The target is a DUF192 domain-containing protein: MIKNTTKKTVIAGECKKRRNILSKTFGLMLKNNITPLLFVFRREKIIPIHTLLVKKPIDLMYLDRQMKVVDIKKGLLPYRFYTPKARAMYVLELPAGYISKSRTSVGDLVNFK

The starting design is an antibody Fv, with its heavy and light chains each numbered sequentially: VH: QVQLVQSGAEVKKPGSSVKVSCKASGGSLSRSIISWVRQAPGQGLEWMGWIAPMFDTTNYAQKFQGRVIITADESSNTAYMELNSLKSEDTAVYYCAKQELKQISSGTLTVDDYDEIWGQGTMVTVSS VL: DIVLTQTPLSLPVSLGDQASISCRSSQSLLDSNGDTYLHWYLQKPGQSPKLLIYKVSNRASGVPDRFSGSGSGTDFTLKISRVEAEDLGVYFCSQLGPGYRLTFGAGTKLELK

Every structure and binding outcome here is predicted by computation, and none has been measured.

## Light Gly97 and Gly99

What happens when light G97H and G99V add side chains to CDR-L3? Predicted binding is about the same, so the starting design remains the template, the best design so far on which each mutant is built. The backbone of light Gly97 hydrogen-bonds to target Tyr79, whereas histidine finds no steady partner. Light Val99 trades glycine's faint contact with target Leu52 and Leu53 for packing against target Lys55. The two changes may offset each other.

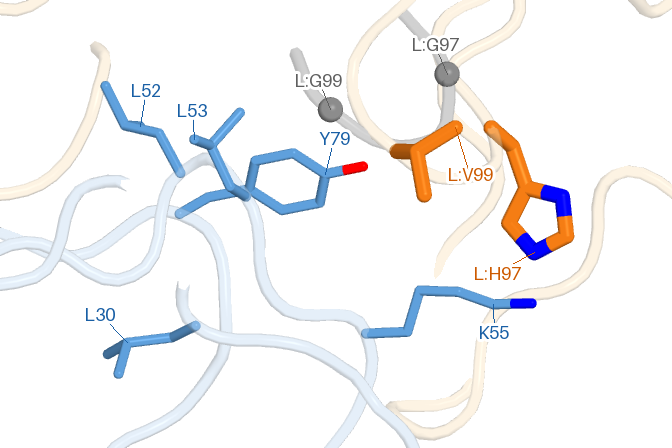
Light G97H and G99V, with old side chains in gray, new ones in orange, and target residues including Leu52, Lys55 and Tyr79 in blue. Only one of the repeated predictions is pictured each time, with dashes for its possible hydrogen bonds; only those that persist from model to model count as bonds in the text.

## Heavy Gly107

How does heavy G107W fare in CDR-H3? It brings a large predicted loss and is dropped. Heavy Gly107 forms a backbone-to-backbone hydrogen bond with target Thr83, while the mutant cannot be placed reliably on the target. A bulky indole ring probably does not fit where the main chains approach so closely.

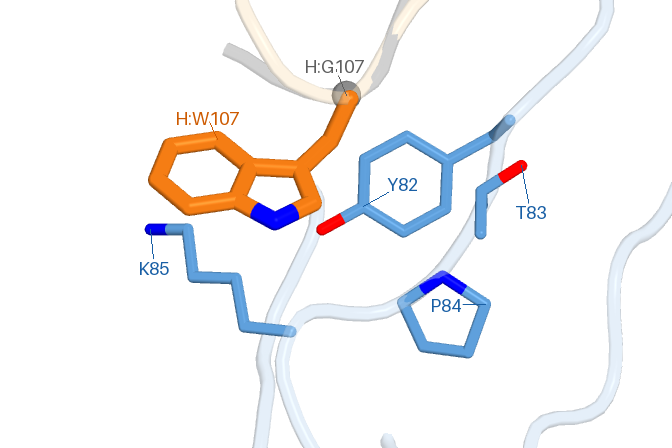
Heavy G107W with target Tyr82, Thr83, Pro84 and Lys85.

## Heavy Ile33

What does the smaller, more polar side chain of heavy I33T do in CDR-H1? Expected binding is essentially unchanged, and the template keeps isoleucine. Heavy Ile33 rests against target Leu52 and Phe81, whereas threonine only grazes Phe81. Some of this hydrophobic packing therefore seems dispensable.

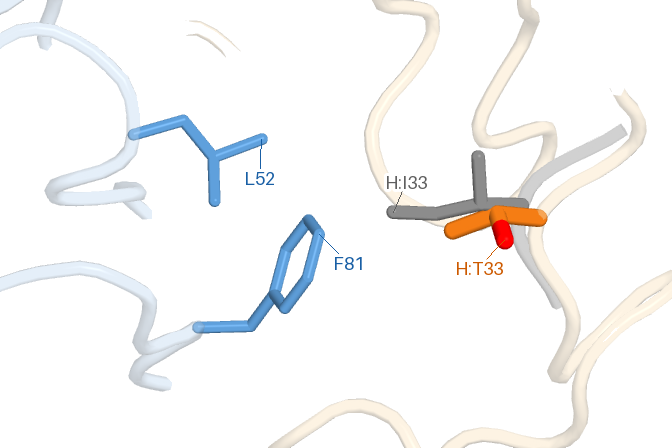
Heavy I33T with target Leu52 and Phe81.

## Heavy Ile104

What follows from shortening a CDR-H3 side chain with heavy I104A? The mutant is expected to be a weaker binder and is set aside. Heavy Ile104 lies against target Arg80, and with alanine no dependable binding arrangement emerges. Arginine has a hydrocarbon stem beneath its charged tip, which isoleucine can plausibly cover better than a lone methyl group can.

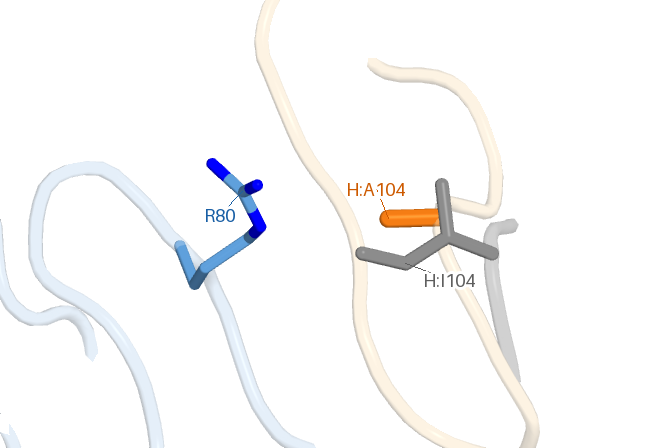
Heavy I104A with target Arg80.

## Heavy Thr108 and light Asn33

How do heavy T108F in CDR-H3 and light N33G in CDR-L1 perform together? The result is a predicted loss, so neither is kept. In the template, heavy Thr108 meets target Arg80 and light Asn33 meets target Leu77. The mutant's placement is uncertain. Crowding by phenylalanine or lost packing at glycine could be responsible, but the pair does not separate them.

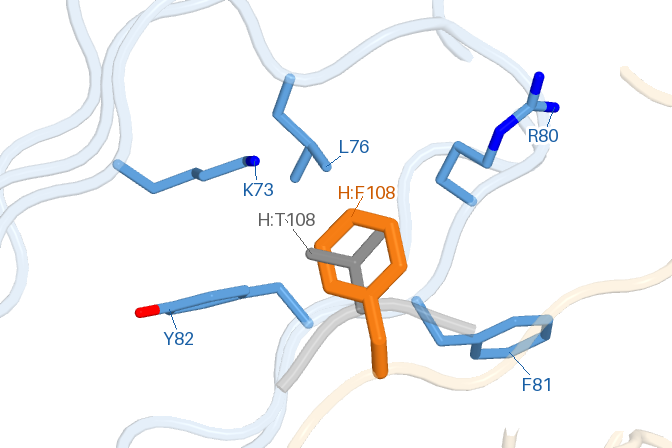
Heavy T108F with target residues including Arg80, Phe81 and Tyr82.

## Heavy Gly107 again

What is the effect of heavy G107S? It yields a predicted gain, and this mutant becomes the template. Serine preserves the main-chain hydrogen bond to target Thr83, adds a side-chain bond to that residue's backbone, and sits against target Tyr82. Elsewhere, heavy Asp56 loses contact with target Lys24. A small hydroxyl side chain apparently suits a space that cannot take tryptophan.

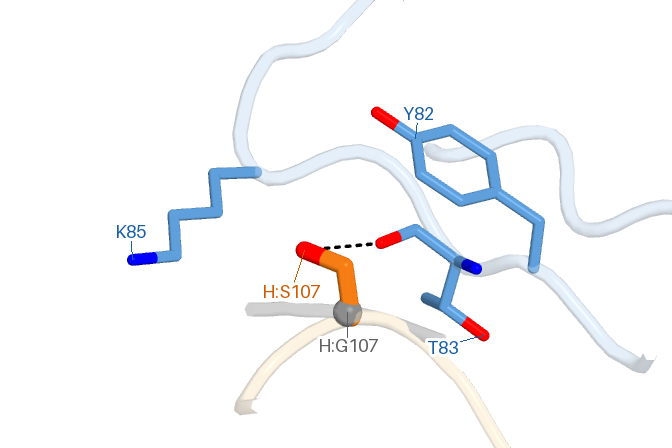
Heavy G107S with target Tyr82, Thr83 and Lys85.

## Heavy Ile33 and Asn59

What comes of pairing heavy I33Q in CDR-H1 with heavy N59R in CDR-H2? This mutant is expected to be a much weaker binder, and the template stands. Heavy Ile33 and Asn59 lie against target Leu52 and Leu53 respectively, and their replacements leave no trustworthy model of the complex. Long polar or charged side chains may suit these leucines poorly. Since threonine is tolerated at heavy position 33, losing isoleucine is unlikely to be the whole explanation.

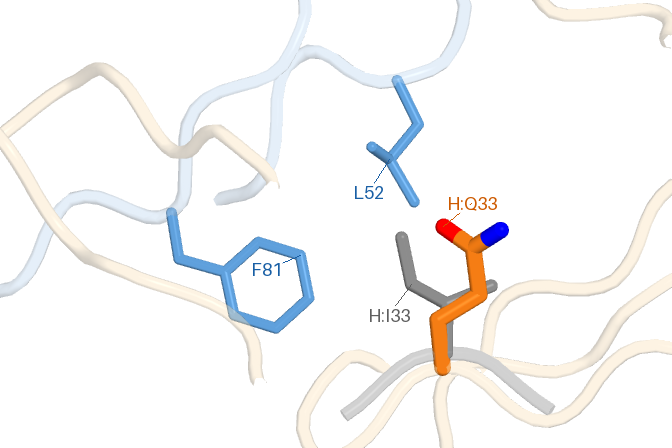
Heavy I33Q, laid onto the earlier design's pose, with target Leu52 and Phe81.

## Heavy Ser106

How does the design respond to heavy S106G in CDR-H3? A loss is predicted, so serine stays. Heavy Ser106 only brushes target Lys85, and glycine makes no lasting contact, although light Ser32 gains a hydrogen bond to the backbone of target Lys55. These contacts explain little, but glycine may make the loop too flexible.

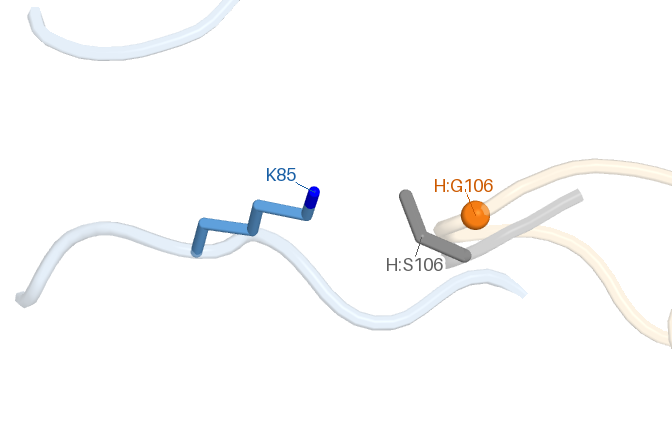
Heavy S106G with target Lys85.

## Light Asn33

What does an aromatic ring do in CDR-L1, as in light N33Y? There is no clear predicted gain or loss, and the mutation is not adopted. Asparagine contacts target Leu77, while tyrosine also reaches target Pro57 and Pro78. Aromatic rings often pair well with prolines, yet broader contact need not mean stronger predicted binding.

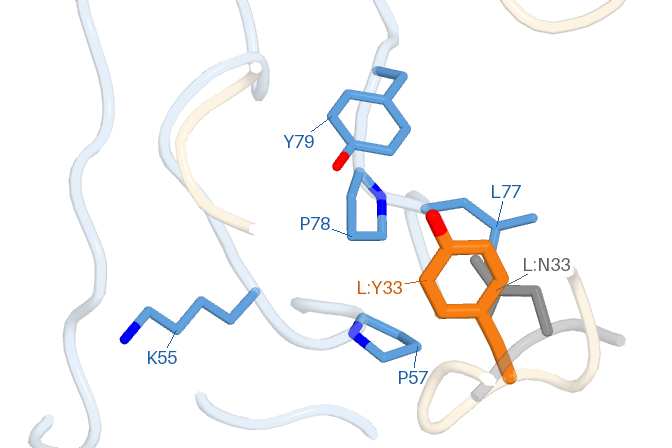
Light N33Y with target residues including Pro57, Leu77 and Pro78.

## Light Tyr100

What happens when light Y100H exchanges one ring for another in CDR-L3? The predicted loss is large, and tyrosine is retained. Light Tyr100 nestles against target Leu52 and Tyr79 and shares a main-chain hydrogen bond with Leu52. The histidine mutant has no well-defined position on the target. Its smaller, more polar ring probably cannot bridge these hydrophobic surfaces as tyrosine does.

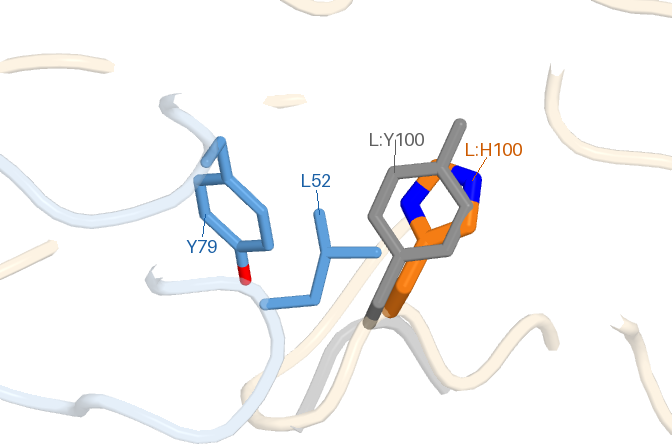
Light Y100H with target Leu52 and Tyr79.

## Heavy Asp113 and light Asp31

What results from replacing two aspartates through heavy D113F and light D31H? The mutant is expected to be a stronger binder, and both mutations join heavy G107S in the template.

In CDR-L1, light Asp31 only skims target Tyr79, whereas histidine hydrogen-bonds to it and lies against both it and target Pro78. Light Ser32 and Asn33 gain hydrogen bonds to the backbones of target Lys55 and Pro78 respectively, while heavy Ser107 loses its side-chain bond to target Thr83. Heavy position 113, in CDR-H3, has no steady target contact before or after. Histidine, able both to stack and to hydrogen-bond, offers a plausible explanation, but neither mutation is tested alone.

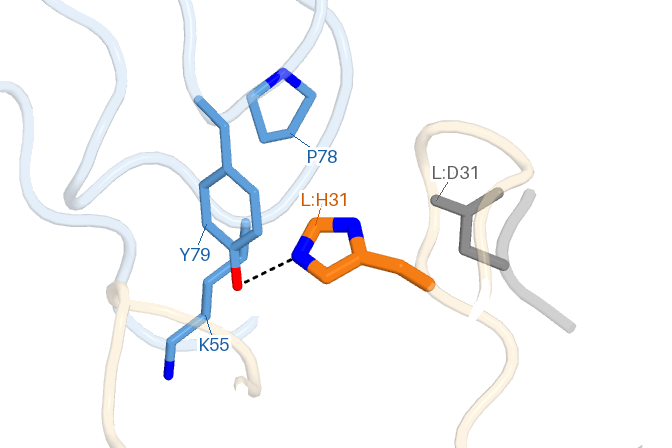
Light D31H with target Lys55, Pro78 and Tyr79.

## Heavy Ser105

What does the extra methyl group of heavy S105T do in CDR-H3? It produces a predicted loss and is left out. Neither residue holds a contact with the target, and heavy Ile33 gains packing against target Phe81, so the contacts do not account for the result. Threonine's branching might alter the loop's preferred shape.

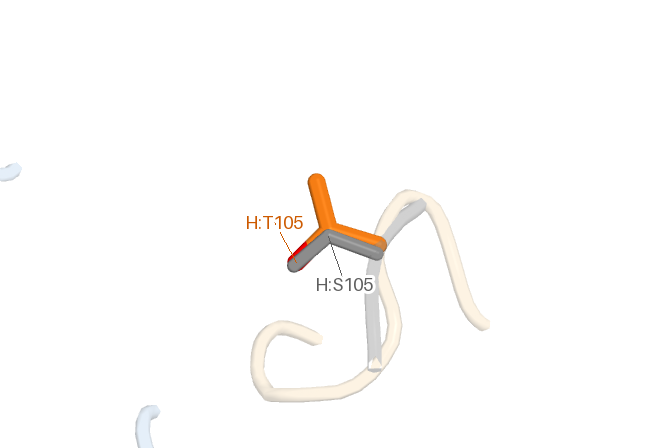
Heavy S105T, with no target residue close enough to be drawn.

## Light Leu96

How does light L96Y in CDR-L3 compare with the template? Predicted binding stays about level, so leucine remains. Both side chains lean on target Tyr79, and the mutant adds a hydrogen bond to it from the backbone of light Tyr96. In this setting, either large side chain seems to provide adequate packing.

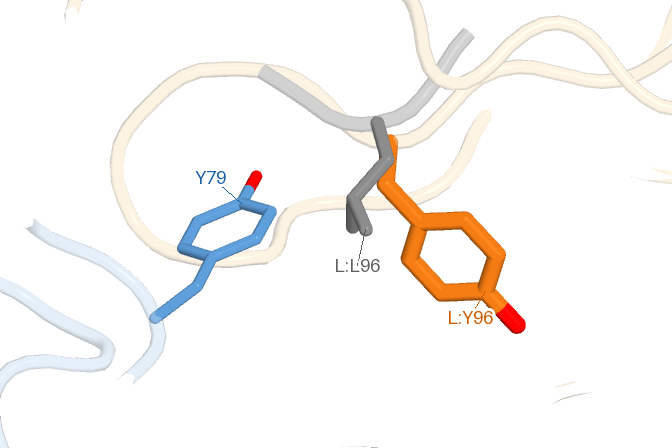
Light L96Y with target Tyr79.

## Heavy Arg31 and light Leu96

What if light L96Y is combined with heavy R31N in CDR-H1? Together they give a large predicted loss, and both are discarded. Light Tyr96 now scarcely reaches target Tyr79, against which leucine packs, while heavy position 31 has no stable target contact as either residue. A mutation tolerated alone may behave differently beside a second change.

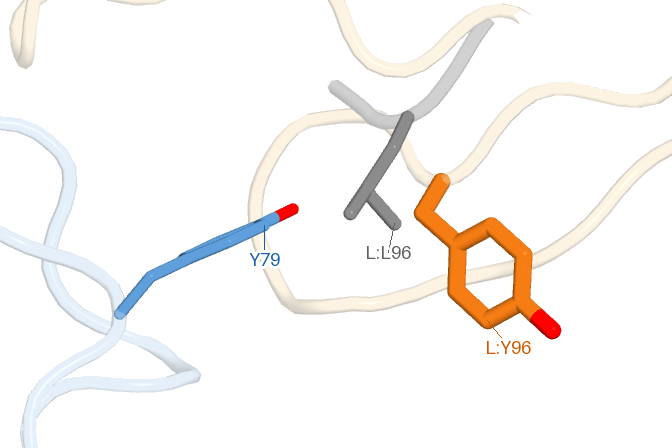
Light L96Y in the double mutant, with target Tyr79.

## Heavy Arg31

What does heavy R31N do by itself? This mutant is expected to be a weaker binder, so arginine stays. Neither residue engages the target steadily, but the hydrogen bond from light His31 to target Tyr79 disappears, suggesting an indirect effect. The loss is smaller than that of the double mutant, which implies that light L96Y aggravates it.

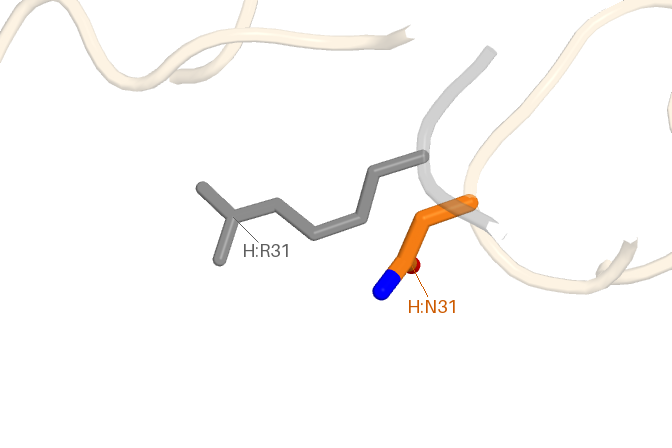
Heavy R31N, with no target residue near enough to be drawn.

## Light His31 and Pro98

What happens when light H31D restores aspartate in CDR-L1 and light P98S alters CDR-L3? A much weaker binder is expected, and the template is unchanged. Aspartate gives up histidine's contacts with target Pro78 and Tyr79, while serine, like proline, touches target Lys55.

Heavy Trp50 and Asn59 also release target Leu53, and heavy Thr57 loses its hydrogen bond to target His50. New contacts, from heavy Ile33 to target Phe81 and between the backbones of light Gly99 and target Leu52, evidently do not compensate. This fits a useful role for light His31, though losing proline's rigidity could matter too.

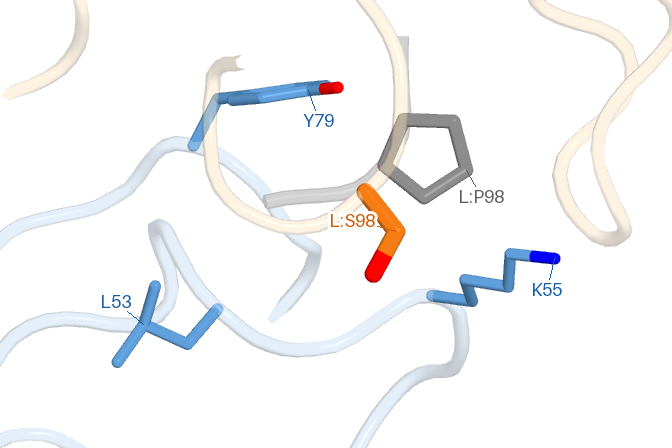
Light P98S with target Leu53, Lys55 and Tyr79.

## Heavy Thr57 and Thr110

What is the outcome of heavy T57G in CDR-H2 with heavy T110I in CDR-H3? It is a large predicted loss, and both threonines are kept. Heavy Thr57 packs and hydrogen-bonds with target His50, which glycine hardly reaches. Heavy Thr110 hydrogen-bonds to target Arg80 and the backbone of target Tyr79, whereas isoleucine retains only the packing against Arg80.

Heavy Ile104 also leaves target Arg80, and light His31 loses its bond to target Tyr79. Meanwhile, heavy Ile33 and Val111 gain contact with target Phe81, and light Gly99 forms a main-chain bond with target Leu52. The added contacts seem a poor substitute for well-placed hydroxyls, though each mutation's share is unknown.

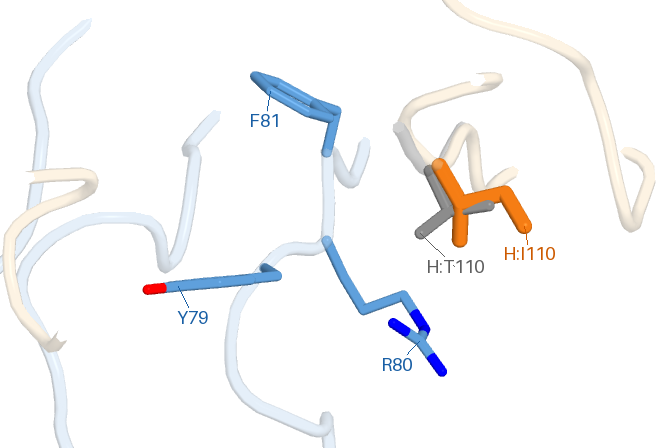
Heavy T110I with target Tyr79, Arg80 and Phe81.

## The resulting design

The best design overall carries heavy G107S, heavy D113F and light D31H: VH: QVQLVQSGAEVKKPGSSVKVSCKASGGSLSRSIISWVRQAPGQGLEWMGWIAPMFDTTNYAQKFQGRVIITADESSNTAYMELNSLKSEDTAVYYCAKQELKQISSSTLTVDFYDEIWGQGTMVTVSS VL: DIVLTQTPLSLPVSLGDQASISCRSSQSLLHSNGDTYLHWYLQKPGQSPKLLIYKVSNRASGVPDRFSGSGSGTDFTLKISRVEAEDLGVYFCSQLGPGYRLTFGAGTKLELK

It is expected to be a much stronger binder than the starting design, and its interface is modelled with moderate confidence.

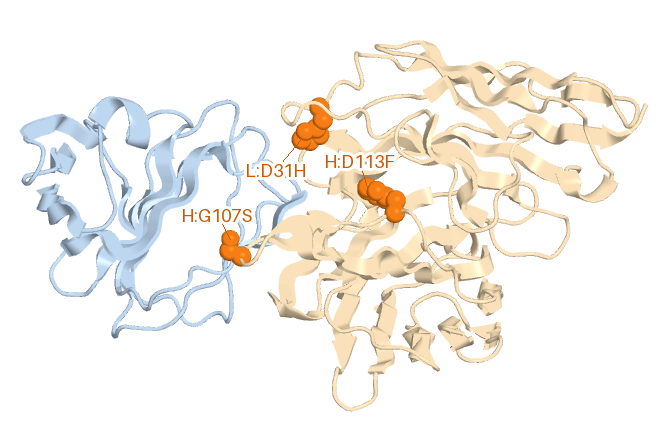
The whole final complex, with the target in pale blue, the binder in pale orange, and the side chains from heavy G107S, heavy D113F and light D31H as orange spheres.

## What this target wants

The predictions favor a CDR-H3 that runs along target Tyr79 to Thr83, with the backbones of heavy Leu109 and Ser107 bonded to target Phe81 and Thr83. Heavy position 107 does best with a small hydroxyl side chain, and heavy position 104 with a hydrophobic one long enough to reach target Arg80. Paired mutations also support hydrogen-bonding threonines at heavy positions 57 and 110.

In the light chain, the models prefer tyrosine at position 100, between target Leu52 and Tyr79, and probably histidine at position 31, beside target Pro78 and Tyr79. Heavy Trp50 and Phe55 supply further aromatic packing but are untested.

The predictions argue against great bulk at heavy position 107 and against placing glutamine and arginine together beside target Leu52 and Leu53. They also favor leaving heavy Arg31, Ser105 and Ser106 alone, since mutations there bring predicted losses despite removing little or no direct contact.